An arginine stands out from the β-sheet of the CobW C-terminal domain-containing protein of Paenibacillus selenitireducens, with a lysine beside it and a stretch of hydrophobic side chains nearby. This face of the target was the site for a helical minibinder of 67 residues. All structures and outcomes here came from computational predictions of the complex, and none was measured.

Target sequence: MSHRTVRLSSNPVLERNPVRSEPSVIPSHTRLRTLCLPCPSNGSITRVQVEHFIMQWSNQLIRAKGDIKFAAHQETQLMQFAGKRIYWEKTRADTDDSYIVLIGLDMDIDLIKQSWARLLPSP

Starting binder: MTFRERVFNMFLSTARDIFKDVMGEAYKSHPEIRRLFREGRDPANHPRVQRELLAVLARQIAIKRAQ

Folding the sequences together gives this model.
């Protein structure tokens, strides 16, 4: 008799006491951030540069929108980023100022600003 | 309308779109939200993102009203 009766069951237990229930008592490391980036006023930035910039940061972004007036277009263009895609429309906004707003998770604000600044002409 | 007001309204529009994606479609199209999350298309469908977005929207509305 001996034995070892129960453990033989090698039983697949599964998890005898796993439970460290890890509820969300751990503080969230994910934080929504918002950022506004003024667009270069001299008109040198191109639509492709904006698209490459947005896609560079797409893993940190939830959505982005902006009114951007390009030298190649008479009408201000509305940029929208959602679902890992960028959409452009003509808008009737009558504005001389161009800008992009970003909303995202754990955005590296300083690095995003530095990347954006490299598209601007040097002051 | 001033530049600051245009930027603020654009932030509200953007947050409102995220909120509609997460709250409105979640109630009616649960499998589609899960599919989009699995494909990495829009992380706004995550429940924690949803709570954070409501806080962002509420904070921006409160800032606007304090002016």
């Amino acid at each position: 008799m001996s034995h070892r009766t129960v453990r033989l069951s090698s039983n697949p237990v599964l998890e005898r006491n796993p439970v460290r229930s890890e509820p969300s008592v751990i503080p969230s490391h994910t934080r929504l951030r918002t950022l506004c980036l003024p667009c270069p006023s001299n008109g040198s930035i191109t639509r492709v540069q904006v698209e490459h910039f947005i896609m560079q940061w797409s893993n940190q972004l939830i959505r982005a929108k902006g009114d951007i007036k390009f030298a190649a277009h008479q009408e201000t263009q509305l940029m929208q980023f959602a679902g890992k895609r960028i959409y452009w429309e003509k808008t009737r906004a009558d504005t001389d100022d161009s800008y992009i707003v970003l909303i995202g998770l754990d955005m590296d604000i300083d690095l995003i600003k530095q990347s954006w600044a490299r598209l601007l002409p040097s002051p | 309308m001033t530049f600051r007001e245009r930027v603020f309204n654009m932030f509200l529009s953007t947050a409102r779109d995220i909120f509609k994606d997460v709250m409105g479609e979640a109630y009616k199209s649960h499998p589609e939200i899960r599919r989009l999350f699995r494909e990495g298309r829009d992380p706004a469908n995550h429940p924690r993102v949803q709570r954070e977005l409501l806080a962002v929207l509420a904070r921006q509305i409160a800032i606007k009203r304090a002016q």

At the start, the binder's helix 1 lay across the sheet. Its V7, M10, F11, T14 and I18 supplied much of the packing, while D17 and D21 formed salt bridges with target R63. Helix 4 touched target L32. Each variant was made from the template, meaning the best design up to that point.

## Variant 1: F37Y

F37Y scored about level with the starting design. The substitution added a hydroxyl to a ring in helix 3, where neither residue made steady contact with the target. The pose shifted, bringing binder F3 against target P38 and breaking the salt bridge from binder D17 to target R63. The template stayed unchanged.

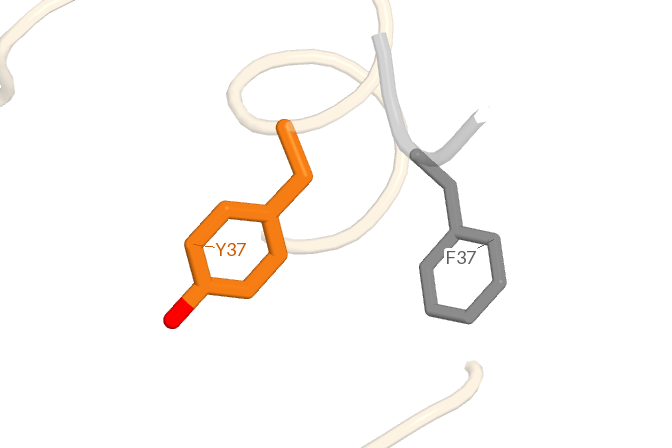
F37Y, with the old side chain in gray and the new in orange; target residues are blue in close-ups, though none is near enough to appear here. These views use one predicted model apiece and draw its polar contacts as dashes; the text goes by what most predictions agree on, which may be fewer bonds.

## Variant 2: F3P, H30D, E52K

Together, F3P, H30D and E52K underperformed in silico. Binder F3 had rested against target D97 and Y99, and binder E52 against target L32, while H30 sat in a binder loop without a steady partner. The variant could not be placed reliably. Losing the ring or reversing the charge at position 52 may have contributed.

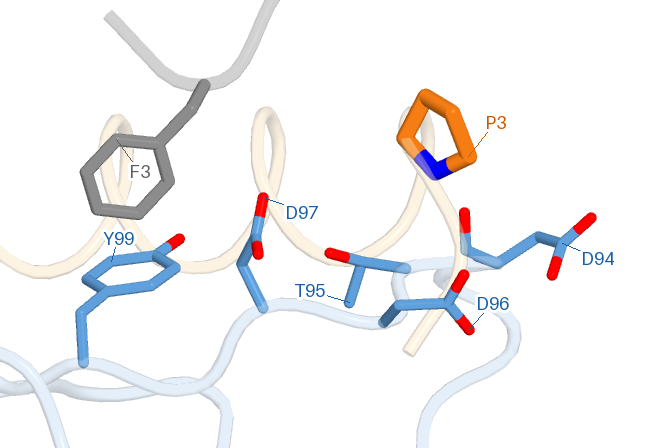
F3P beside target T95, D97 and Y99.

## Variant 3: M1P, A15M, F37Y

The combination of M1P, A15M and F37Y was predicted to bind more tightly. In helix 1, A15 had only grazed target I103, whereas methionine packed against both target I103 and L32. A long, flexible, nonpolar side chain suits such an aliphatic patch. Binder positions 1 and 37 made no lasting contact, and F37Y alone had been neutral, so A15M is a plausible explanation, although it was never isolated. All three entered the template.

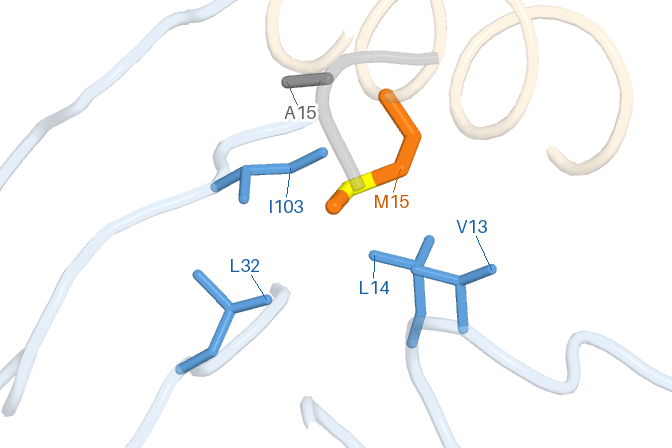
A15M with target V13, L14, L32 and I103.

## Variant 4: F8L, F11K, A44E, I61L

With F8L, F11K, A44E and I61L, the design was far less likely to bind, by the model. Binder F11 had covered target T34, L35, C36, V101 and I103, and binder I61 had met target L105. The other two positions lay off the interface. No dependable pose emerged, perhaps because lysine would bring a charge into a largely hydrophobic patch.

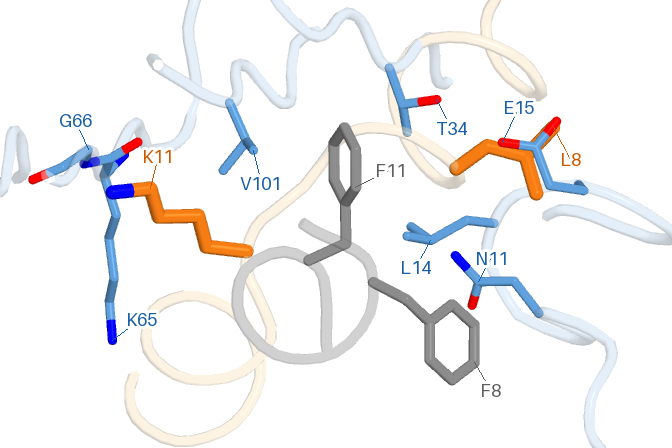
F11K and F8L, with target residues including L14, T34, K65 and V101.

## Variant 5: R4E, E25D, K28Y, V56L

R4E, E25D, K28Y and V56L jointly scored above the template and were carried forward. None of these positions held a steady target contact before or after. The binder shifted and its L57 gained packing against target I62, so the benefit may have been indirect. The contacts do not identify which substitution mattered.

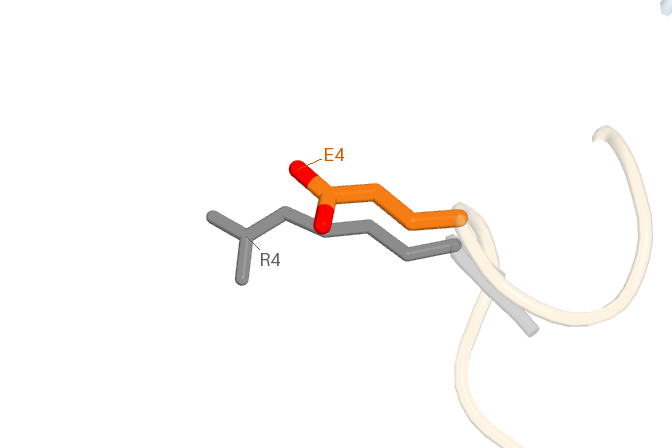
R4E, with no target residue close enough to be drawn.

## Variant 6: E32Y

E32Y left predicted binding essentially unchanged and was not kept. Although the pose moved, neither glutamate nor tyrosine at this helix 3 position engaged the target consistently.

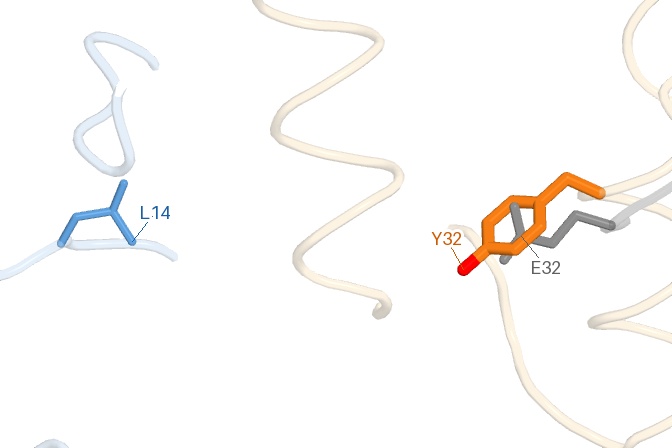
Binder substitution E32Y near target L14.

## Variant 7: F3S, E32L, L54F, L57E

The set F3S, E32L, L54F and L57E was computed to be strongly unfavorable. In helix 4, L54 had packed against target L32, and L57 against target I62. The variant had no trustworthy pose. Extra bulk and a charge at those nonpolar contacts could have hurt, as could removing the ring that lay against target D97 and Y99.

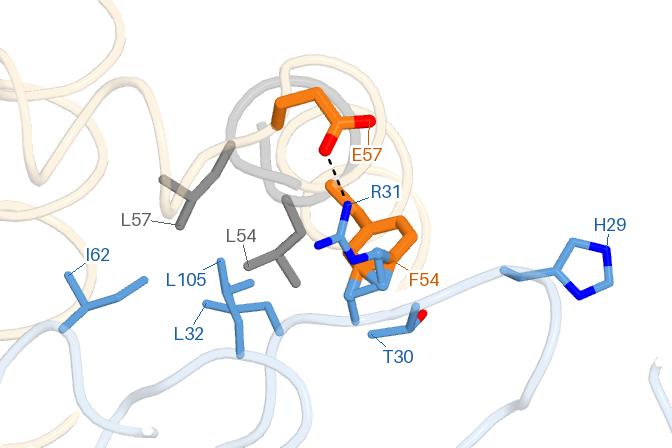
L54F and L57E among target residues including L32, I62 and L105.

## Variant 8: A58T

A58T made no appreciable difference in silico, and the template was retained. The helix 4 alanine had just brushed target T30 and L105, and threonine found no steady partner in the shifted pose. There was apparently little to lose.

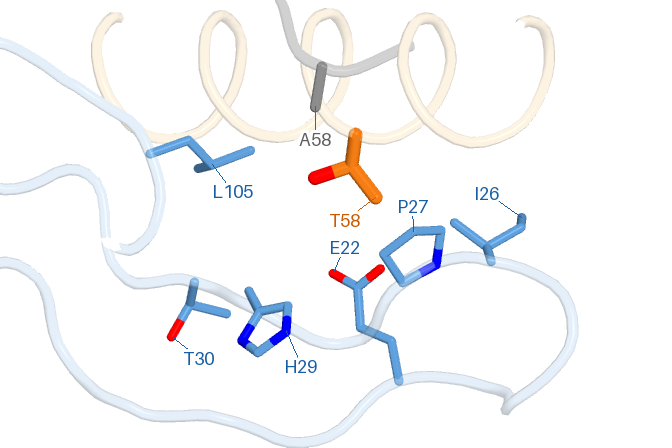
A58T with nearby target residues, including H29, T30 and L105.

## Variant 9: R6I, D17E, L57Y, A58Q

A variant carrying R6I, D17E, L57Y and A58Q was predicted to bind much more weakly. Binder R6 had made a hydrogen bond to target T95 and a salt bridge to target D97, neither of which an isoleucine side chain can supply. Binder D17 had paired with target R63 and K65, and both helix 4 substitutions added bulk near the target. With the new placement uncertain, the causes could not be separated.

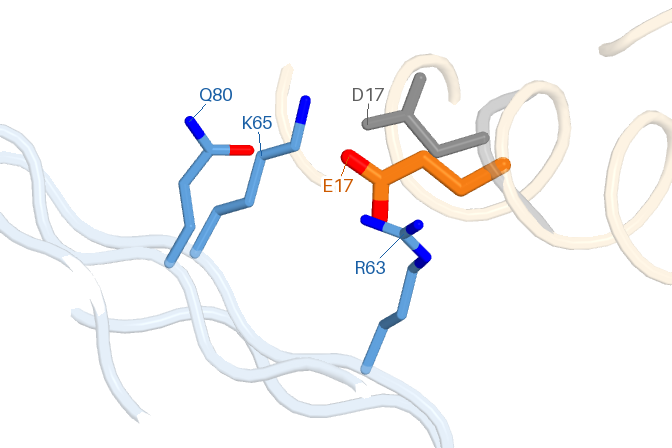
D17E beside target R63, K65 and Q80.

## Variant 10: R6W

On its own, R6W scored far below the template. Tryptophan packed against target D67 and Y99 but gave up arginine's hydrogen bond to target T95 and salt bridge to D97. As the pose shifted, binder M10 lost target Y99, and binder F11 lost target L35 and C36. New helix 4 contacts with target H29 and L32 did not compensate. This acidic edge of the site seemed to suit a flexible positive side chain better than a bulky ring.

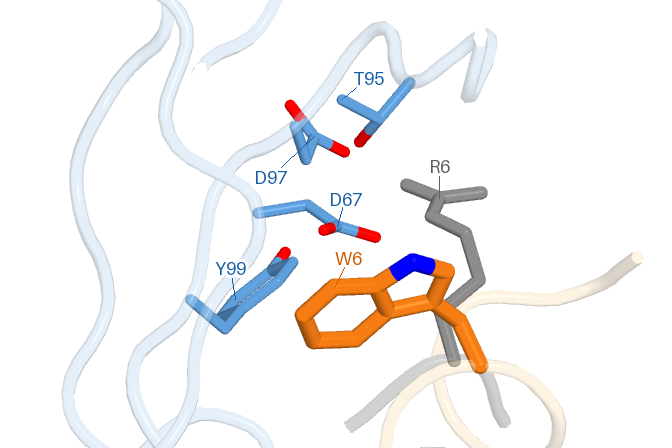
R6W with target D67, T95, D97 and Y99.

## Variant 11: F3D, F11Y, D17E, L57V

F3D, F11Y, D17E and L57V underperformed by a wide margin in silico. All four altered contacting residues, and the model found no convincing arrangement for the complex. Aspartate at binder position 3 may have been repelled by target D97, and the shorter valine may have fallen short of target I62. The effects of the added hydroxyl and the longer acid could not be read separately.

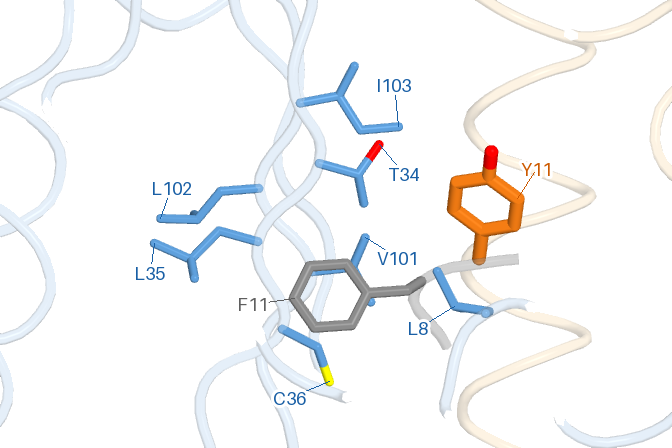
F11Y against target residues including T34, L35, C36, V101 and I103.

## Variant 12: V7L, R35I, R41I, L57P

By the model, V7L, R35I, R41I and L57P made binding much less likely. Binder V7 had fitted against target C36 and Y99, while the two helix 3 arginines had no steady target partners. No reliable pose remained. Proline may have disrupted helix 4, since it lacks the backbone NH that helical hydrogen bonds use, and leucine may have crowded position 7.

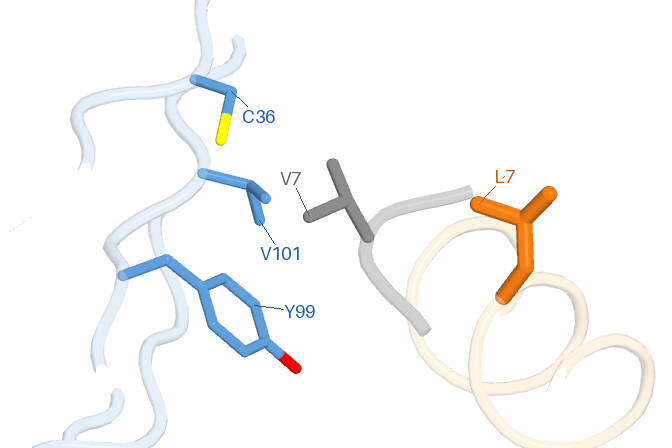
V7L next to target C36, Y99 and V101.

## Variant 13: D17E, D21E, L36R, I61T

Combining D17E, D21E, L36R and I61T was computed to be unfavorable. The binder adopted a different pose. Its E17 kept the salt bridge to target K65 but lost target R63, which binder E21 still reached. Position 61 traded packing on target L105 for glancing contact with target N59 and K84, and position 36 stayed off the interface. Keeping the acids' charge did not preserve every pairing, though the lost hydrophobic contact may also have mattered.

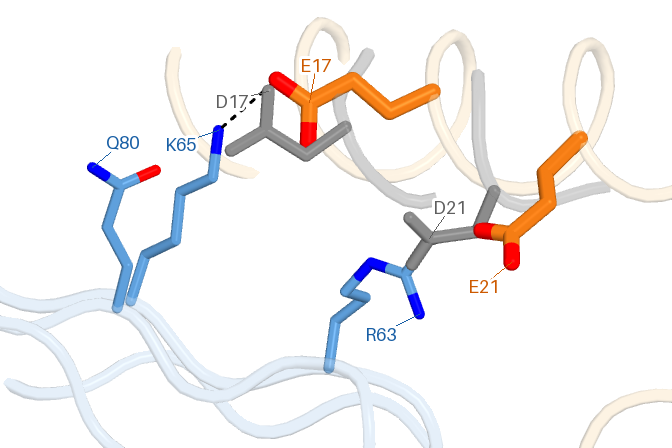
D17E and D21E with target R63, K65 and Q80.

## Variant 14: L54V

L54V was predicted to bind about as tightly as the template and was not adopted. Valine still packed against target L32 after a shift in pose, suggesting that a smaller hydrophobic side chain could do the same job.

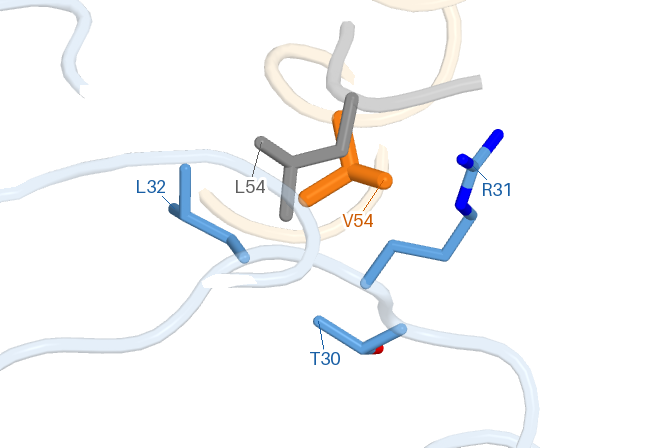
L54V beside target T30, R31 and L32.

## Variant 15: F11D, E32T, L57Y

The design with F11D, E32T and L57Y scored far below the template. Its placement was unresolved. Aspartate replaced the ring that had covered target V101, I103 and their neighbors, where burying a charge would probably be costly. Tyrosine may also have fitted poorly against target I62, while binder position 32 had no steady contact to lose.

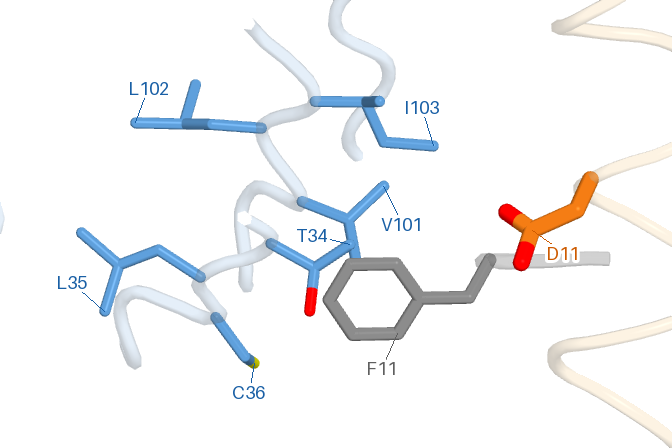
F11D with target residues including T34, C36, V101 and I103.

## Variant 16: F3R

The single substitution F3R was predicted to bind much more tightly and became part of the template. Phenylalanine had packed against target D97 and Y99, whereas arginine touched only D97. A positive charge near that aspartate plausibly helped, although no salt bridge was seen.

The shift in pose may have contributed too. Binder M10 gained target G66 and D67, and binder Q50 reached target T34, while binder F11 lost target L35, C36 and V101.

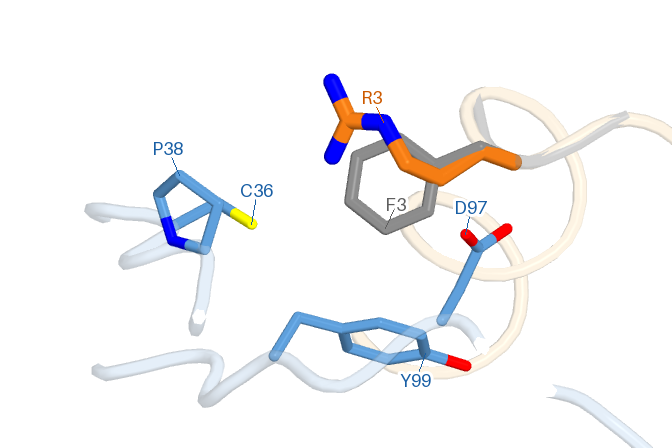
F3R with target C36, P38, D97 and Y99.

## Variant 17: R3H, F11Y, D21Y

R3H, F11Y and D21Y together performed on a par with the template in silico and were not carried forward. Histidine hydrogen-bonded to target D97 and packed against it and Y99. Binder Y11 packed more broadly than phenylalanine had and formed hydrogen bonds to the backbone of target L35 and C36. Binder Y21, however, only skimmed target R63, giving up the salt bridge. Gains and losses may have canceled.

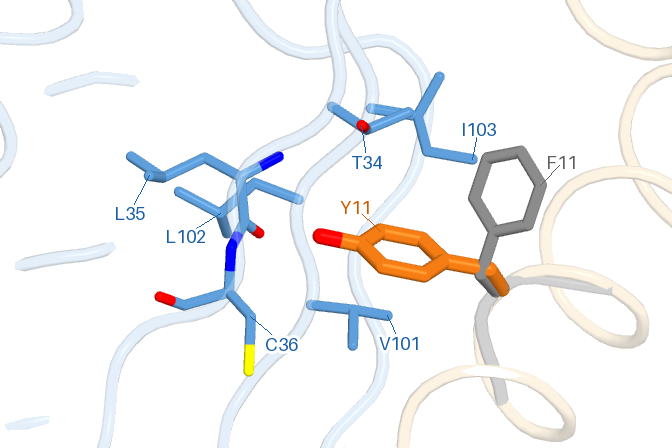
F11Y beside target residues including T34, L35, C36 and I103.

## Variant 18: D17F, I18L, D21E, A58V

Introducing D17F, I18L, D21E and A58V was computed to be highly unfavorable. The model could not settle on a pose. Phenylalanine cannot replace the salt bridges from binder D17 to target R63 and K65, which offers one explanation. Reshaping binder I18, which had nestled against target I62, R63 and I103, or enlarging binder A58 beside target L32, could have added to the cost.

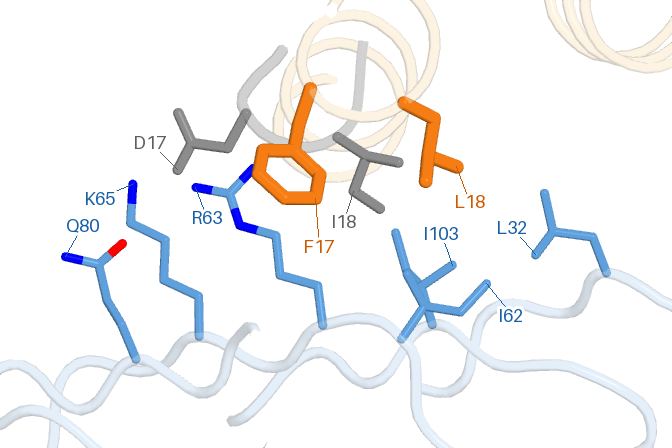
I18L and D17F among target residues including I62, R63, K65 and I103.

## Variant 19: R3E

R3E was predicted to bind more weakly than the template. Glutamate left target D97 and instead packed against target Y99 and hydrogen-bonded to it. Binder M10 lost target Y99 and binder T14 lost target K65, although binder A58 gained target T30. The result fits a preference for positive over negative charge near the target's aspartate.

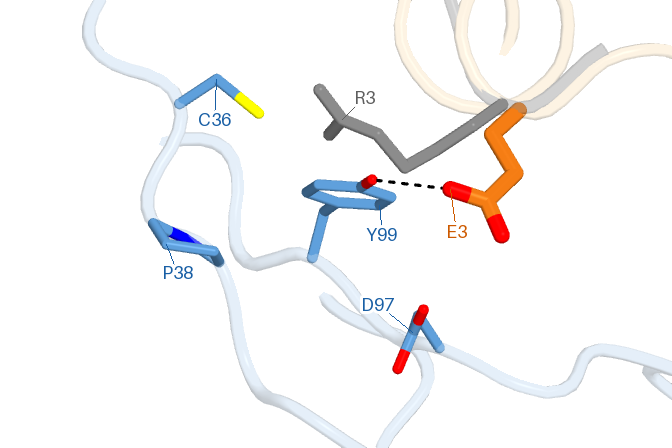
R3E near target C36, P38, D97 and Y99.

## The resulting design and what the target wants

The best design was variant 16, which scored far above the start and had a confidently predicted interface. It carried M1P, F3R, R4E, A15M, E25D, K28Y, F37Y and V56L.

Final binder: PTREERVFNMFLSTMRDIFKDVMGDAYYSHPEIRRLYREGRDPANHPRVQRELLALLARQIAIKRAQ

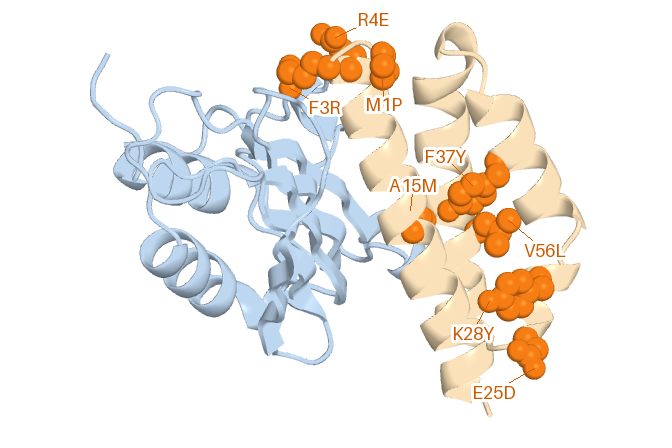
The final complex, with the target in pale blue, the binder in pale orange and side chains that differ from the start as orange spheres.

The predictions favored a helix 1 with a mostly nonpolar middle and oppositely charged ends. In the middle, binder V7, M10, F11, T14, M15 and I18 covered the sheet around target C36, Y99, V101 and I103. Position 11 appeared to need an aromatic ring, with tyrosine tolerated in one combination. At one end, binder R3 and R6 met target D97. At the other, binder S13 hydrogen-bonded to target K65, while D17 and D21 formed the salt bridges around target R63. Helix 4 added nonpolar support, with its L57, A58 and I61 against target L32.

Single substitutions argued against tryptophan at binder position 6 and glutamate at position 3. With less certainty, because they came in combinations, the predictions also disfavored a charge at position 11, replacing the aspartate at 17 and replacing the leucine at 57.